Mutating an antibody Fv against Stage V sporulation protein S

The target is bacterial Stage V sporulation protein S: METLKVSSKSNPNKVAGAIVGSLNKNEKLEIQAIGAGAVNQASKALAVARRFLAEEGKDLYAVPGFIEVEIDGETRTGITFRVYLTKKKAE

The starting Fv, numbered sequentially along each chain (H: heavy, L: light, target residues unprefixed), is: VH: QITLKESGPTLVKPTQTLTLTCTFSGFSVDDINVPASWIRQPPGKALEWLASIFIYDYKINNPSLKSRLTVTKDTSKNQVVLTMTNMDPVDTATYYCARSIWDFRSDIDFDIWGQGTLVTVSS VL: DIQMTQSPSSLSTSVGDRVTITCRASQDISGYLAWYQQKPGKAPKLLIYAADSLHSGVASRFSGSGSGTDFTFTISSLQPEDVATYFCQQYDDWPRTFGQGTKLEIK

All structures and binding effects here are inferred by computation, not measured.

The first variant applies H:Y56→E, H:Y58→Q and L:D93→S to the starting design, our initial template. Predicted affinity falls sharply. The two CDR-H2 tyrosines cover the target helix around G21, with H:Y56 also hydrogen bonding to E2, while L:D93 only grazes N13. The variant cannot be placed reliably, so lost aromatic packing is a plausible but unconfirmed cause.

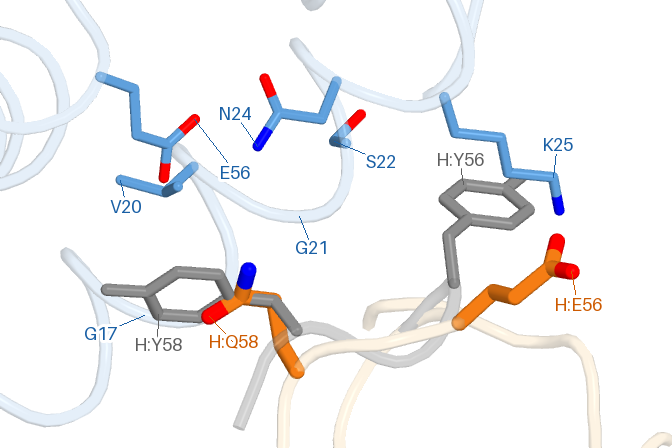
H:Y58→Q and H:Y56→E near G17, V20, G21 and K25, with old side chains gray, new ones orange and target residues blue. Only one of the repeated predictions is pictured each time, with dashes for its possible hydrogen bonds; the text counts only contacts that most of the models share.

Against the template, H:Y56→H with L:G31→S is predicted to make a better binder. Histidine keeps the E2 hydrogen bond and lies against G21 and K25, though it gives up S22, so a smaller polar ring seems sufficient. L:31 has no consistent target contact either way. The contacts do not explain the gain, and both mutations enter the template.

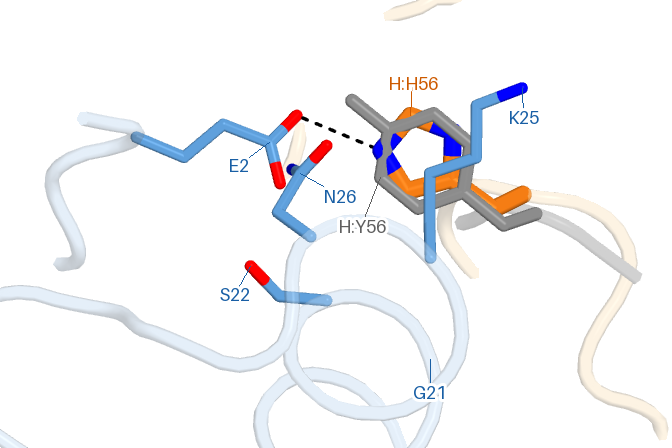
H:Y56→H beside target E2, G21, S22 and K25.

In predicted binding, the H:N33→Q variant is improved. This CDR-H1 residue keeps its hydrogen bond to the K5 backbone and now also rests against L4 and K5. The extra methylene probably lets it lie along the target strand while its amide stays engaged. It joins the template.

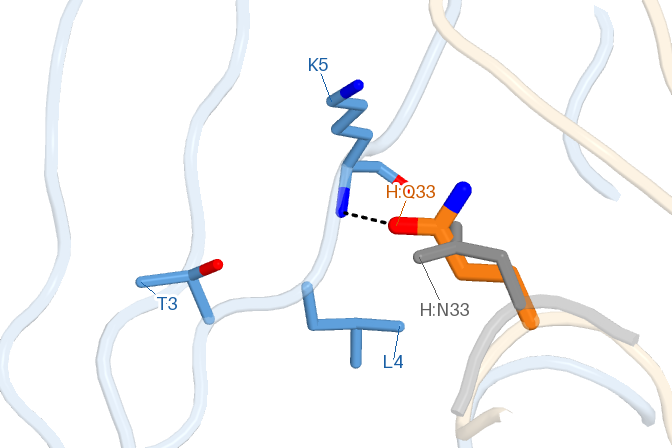
H:N33→Q beside target T3, L4 and K5.

Combining H:Y58→H, H:S100→Y and L:Y32→A gives a large predicted affinity loss. Histidine stays on the helix but no longer reaches F52, and H:100 touches K14 as before. Alanine in CDR-L1 gives up everything L:Y32 supplies: hydrogen bonds to Q41 and the K9 and S10 backbone, plus packing against S10 and N11. Either tyrosine loss could be responsible.

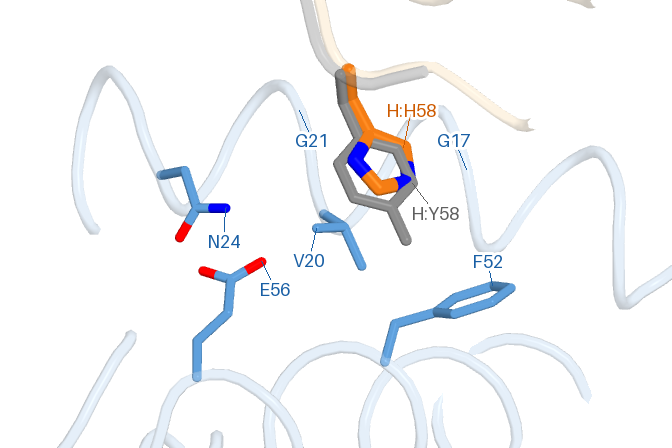
H:Y58→H near target G17, V20, G21 and F52.

The computed affinity of H:R105→V comes out about even with the template. This CDR-H3 arginine forms a salt bridge with D72, whereas valine merely brushes S7 and K9. The bridge apparently adds little, as is common when charges pair near solvent. The template keeps arginine.

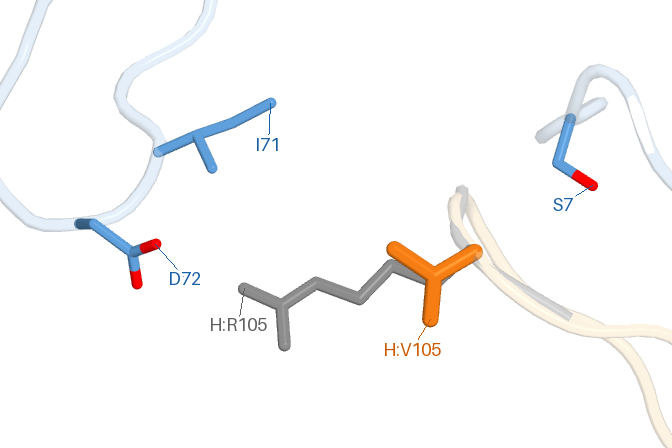
H:R105→V near target S7, I71 and D72.

When H:F54→D, H:F104→T and L:Y91→H are applied, binding is expected to weaken greatly. In the template, H:F54 covers K14, G17 and A18, H:F104 covers a patch including I34, V69 and I71, and the L:Y91 backbone bonds to N11. No dependable complex emerges, but small polar residues are likely poor substitutes for two rings on largely nonpolar surfaces.

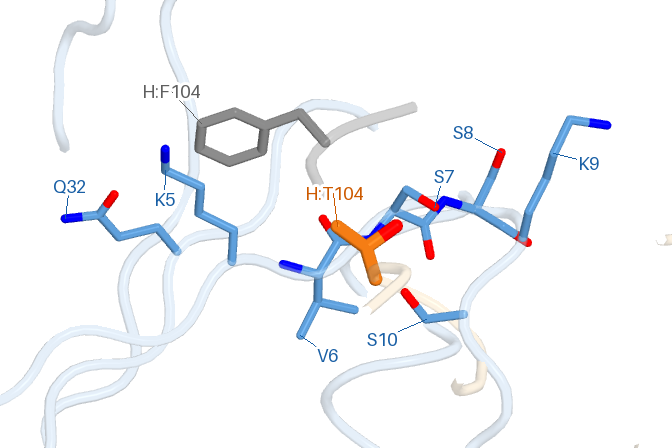
H:F104→T, overlaid on the template's pose, near target K5, V6, S7 and Q32.

Following H:I55→R, H:D107→T and L:W94→L, modelled affinity drops steeply. The original residues supply packing at G21 and S22, a salt bridge to K14, and an indole against N13 and K14, respectively. The variant's binding geometry is uncertain, and the three effects cannot be separated.

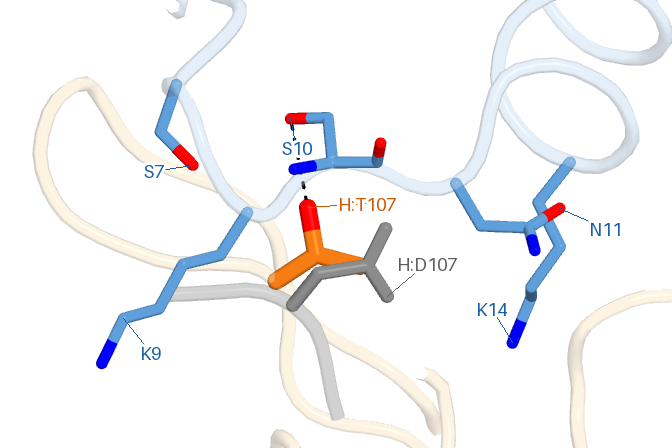
H:D107→T near target S10, N11 and K14.

Together, H:Y58→D, H:S100→N and H:F104→E are predicted to leave a much poorer binder. Again there is no trustworthy placement. Besides altering a neighbor of K14, the variant puts carboxylates where rings meet V20, F52 and I34, and burying charge there would probably be costly.

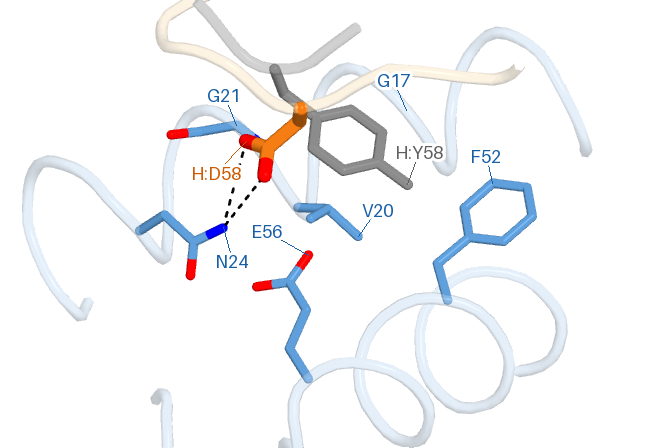
H:Y58→D near target G17, V20, G21 and F52.

Binding of the L:R96→F variant is computed to be essentially unchanged. The CDR-L3 arginine hydrogen bonds to N11, which phenylalanine hardly reaches, and H:I108 and L:W94 lose contacts with K14. These interactions seem dispensable or compensated, and the template stays as it is.

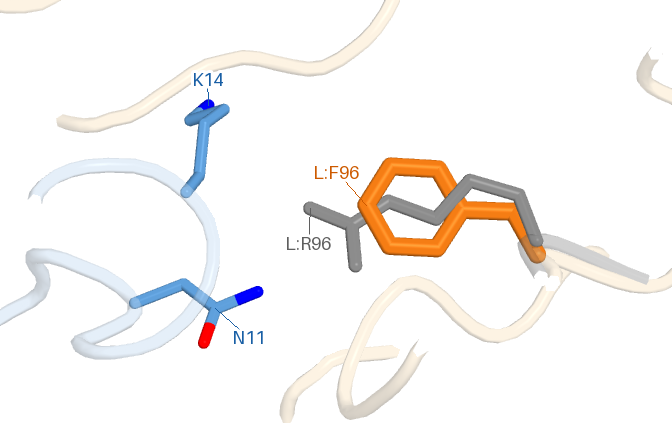
L:R96→F beside target N11 and K14.

The variant with H:P35→V, H:I101→V and L:Y91→W shows a predicted affinity gain. The valines behave like their predecessors, H:35 resting against K14 and H:101 skimming it. Tryptophan keeps the backbone hydrogen bond to N11 and adds packing against that residue. The larger ring may be what helps, but no variant isolates it. All three mutations pass into the template.

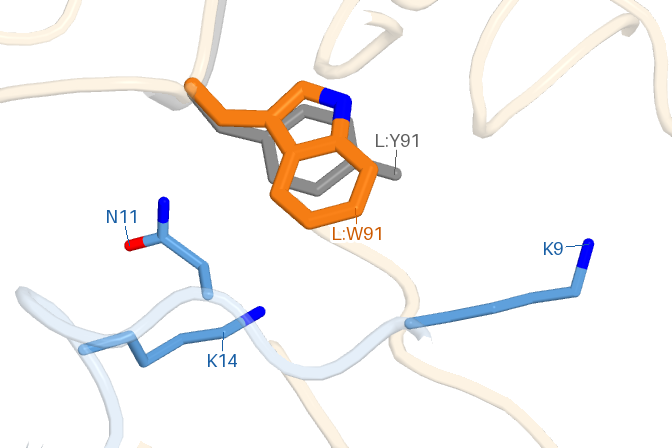
L:Y91→W near target K9, N11 and K14.

The modelled affinity of H:I55→R, H:W102→I and H:D107→K together comes out far behind. Arginine trades helix packing for an E2 salt bridge and an S22 hydrogen bond. Isoleucine keeps K14 and V15 but loses the tryptophan's reach to L4, A18 and the K5 backbone, and H:Q33 loses contacts on that strand too. Lysine puts a positive charge in place of a salt bridge partner of K14. The new polar contacts apparently cannot cover these losses.

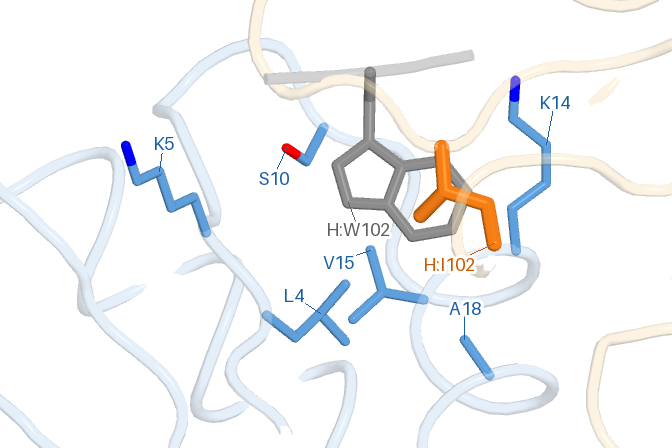
H:W102→I among target L4, K5, K14, V15 and A18.

With H:I32→L and L:Y32→N, the hold on the target is expected to weaken substantially. Leucine in CDR-H1 retains E2 and L4 and adds T3. Asparagine, however, loses the tyrosine's hydrogen bonds to S10 and Q41 and scarcely meets N11. As with L:Y32→A, the L:D92 backbone bond to N11 also disappears, making the missing tyrosine the likelier cause.

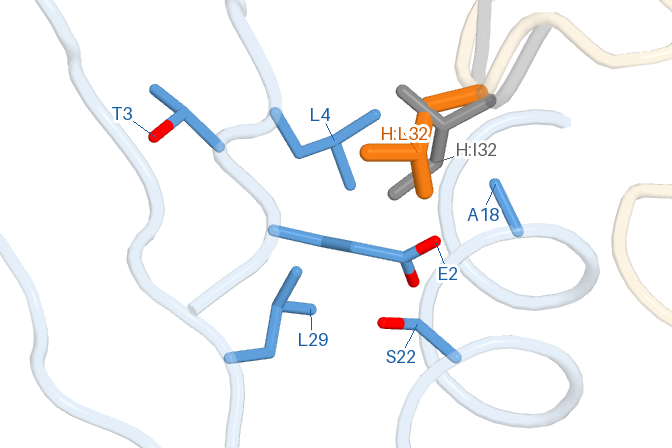
H:I32→L beside target E2, T3 and L4.

Predicted affinity is roughly maintained after H:W102→Y and H:F104→Y. H:Y102 still contacts L4, K14 and V15 but loses A18 and the K5 backbone bond. H:Y104 adds a hydrogen bond to Q32 and contact with V69 and I71. Both CDR-H3 swaps may be tolerated, or one may offset the other. Neither is carried forward.

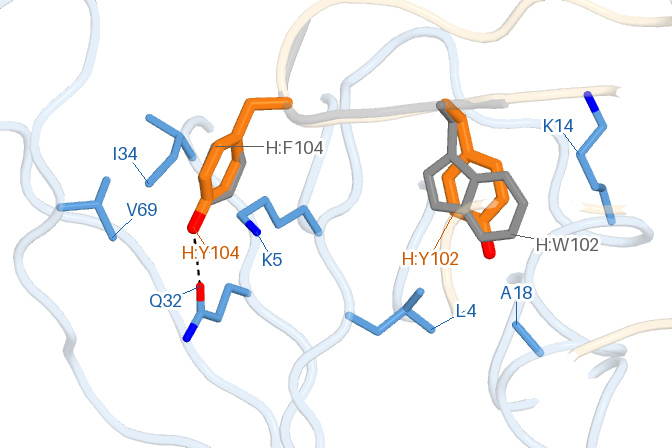
H:F104→Y and H:W102→Y near target L4, K5, K14, Q32 and I34.

Against the template, H:Q33→T, H:F54→W and L:R96→D are predicted to give a far poorer binder. Tryptophan keeps the helix contacts and adds a hydrogen bond to the K14 backbone, while aspartate turns a like-charge encounter with K14 into a salt bridge. But threonine lets go of L4 and K5, and H:I55 loses A18 and S22, perhaps displaced by its bulkier neighbor. Lost packing may outweigh the attractive new bonds.

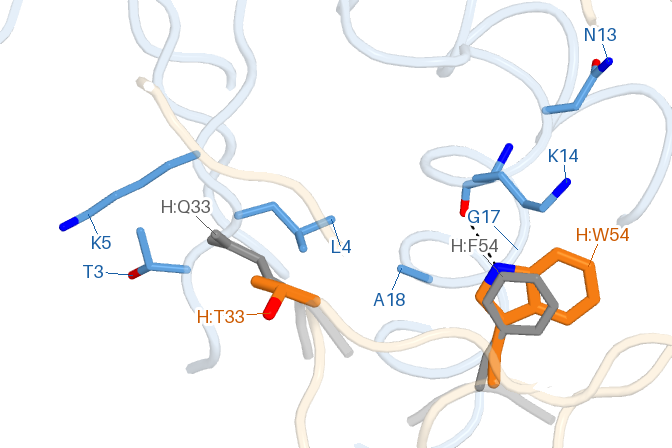
H:F54→W and H:Q33→T near target L4, K5, K14, G17 and A18.

Modelled binding of the H:V35→T, H:D107→Y and L:D92→L variant is severely impaired. Threonine largely withdraws from K14. Tyrosine spreads over K9, S10, N11 and K14 but makes neither the aspartate's salt bridge nor its bond to the N11 backbone. L:92 keeps its backbone bond to N13 and loses the one to N11. A disrupted polar network around N11 and K14 is a reasonable reading.

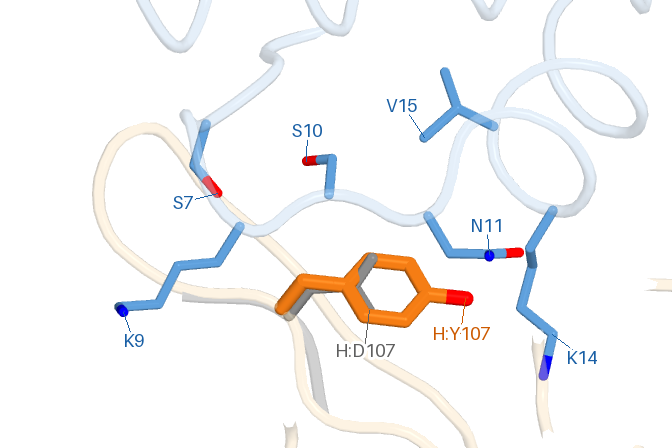
H:D107→Y near target K9, S10, N11 and K14.

Introducing H:I32→V, H:I55→L and L:R96→G brings a large loss of predicted affinity. Valine keeps L4 but not E2, leucine matches the old helix contacts, and glycine leaves N11. Elsewhere, H:W102 loses L4 and L:W91 loses its packing against N11. Since phenylalanine is tolerated at L:96, any harm from glycine more likely reflects lost bulk or added flexibility than the missing hydrogen bond.

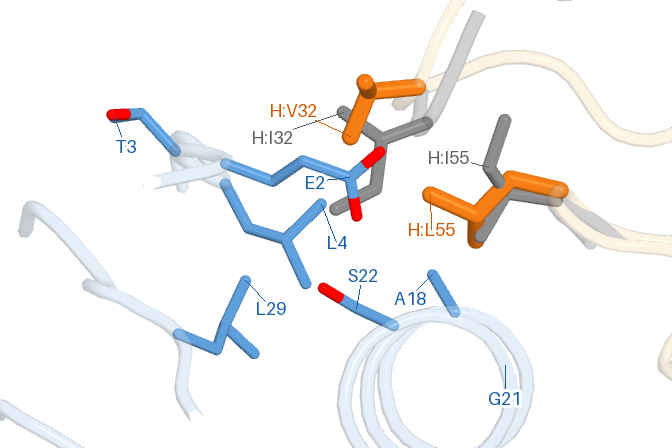
H:I55→L and H:I32→V near target E2, L4, A18, G21 and S22.

Set against the template, the computed affinity of H:D107→H comes out behind. Histidine keeps the N11 backbone bond and touches K9, S10, N11 and K14, but the K14 salt bridge is gone, as is the H:I108 backbone bond to that lysine. This single mutation suggests that charge matters more here than broader contact, consistent with the variants carrying threonine, lysine or tyrosine. Aspartate stays.

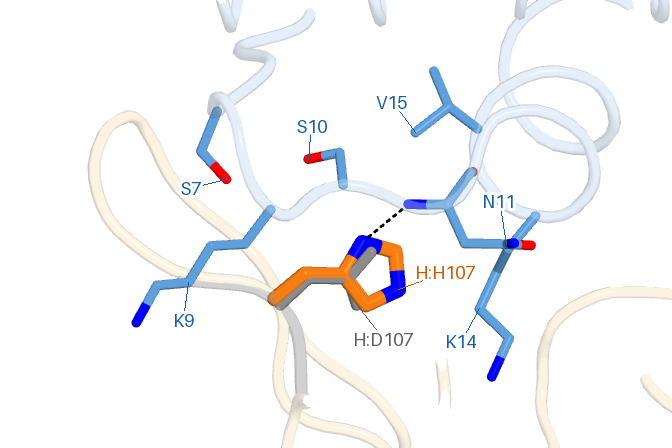
H:D107→H near target K9, S10, N11 and K14.

The best design overall carries H:N33→Q, H:P35→V, H:Y56→H, H:I101→V, L:G31→S and L:Y91→W. It is predicted to bind far better than the start, with a confidently modelled interface. Its sequence is: VH: QITLKESGPTLVKPTQTLTLTCTFSGFSVDDIQVVASWIRQPPGKALEWLASIFIHDYKINNPSLKSRLTVTKDTSKNQVVLTMTNMDPVDTATYYCARSVWDFRSDIDFDIWGQGTLVTVSS VL: DIQMTQSPSSLSTSVGDRVTITCRASQDISSYLAWYQQKPGKAPKLLIYAADSLHSGVASRFSGSGSGTDFTFTISSLQPEDVATYFCQQWDDWPRTFGQGTKLEIK

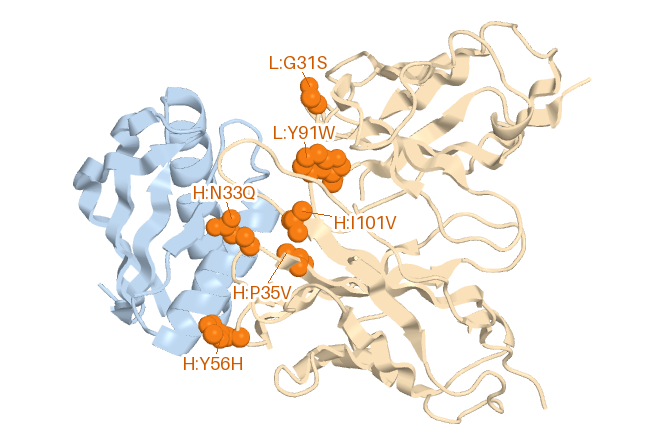
The final complex, with the target pale blue, the binder pale orange and side chains that differ from the start as orange spheres.

The predictions favor a binder that surrounds K14 and the loop just before it. That means an acid at H:107, which shares K14 with H:D109, and a tyrosine at L:32 to span S10, N11 and Q41. In the best design, tryptophans at L:91 and L:94 complete this cluster against N11 and N13.

On the helix from G17 to K25, where glycines leave room for flat side chains, the predictions favor rings: phenylalanine at H:54, histidine at H:56 and tyrosine at H:58, with an aliphatic residue at H:55. Along the target's strands they favor glutamine at H:33, the one gain traced to a single mutation, and aromatics at H:102 and H:104, where a pair of tyrosines serves about equally well.

The arginines at H:105 and L:96 look negotiable, accepting valine and phenylalanine respectively. The changes to avoid, judged mostly from combined mutations, are swapping interface aromatics for small or charged residues, removing the acid at H:107, and giving up established packing for an extra salt bridge.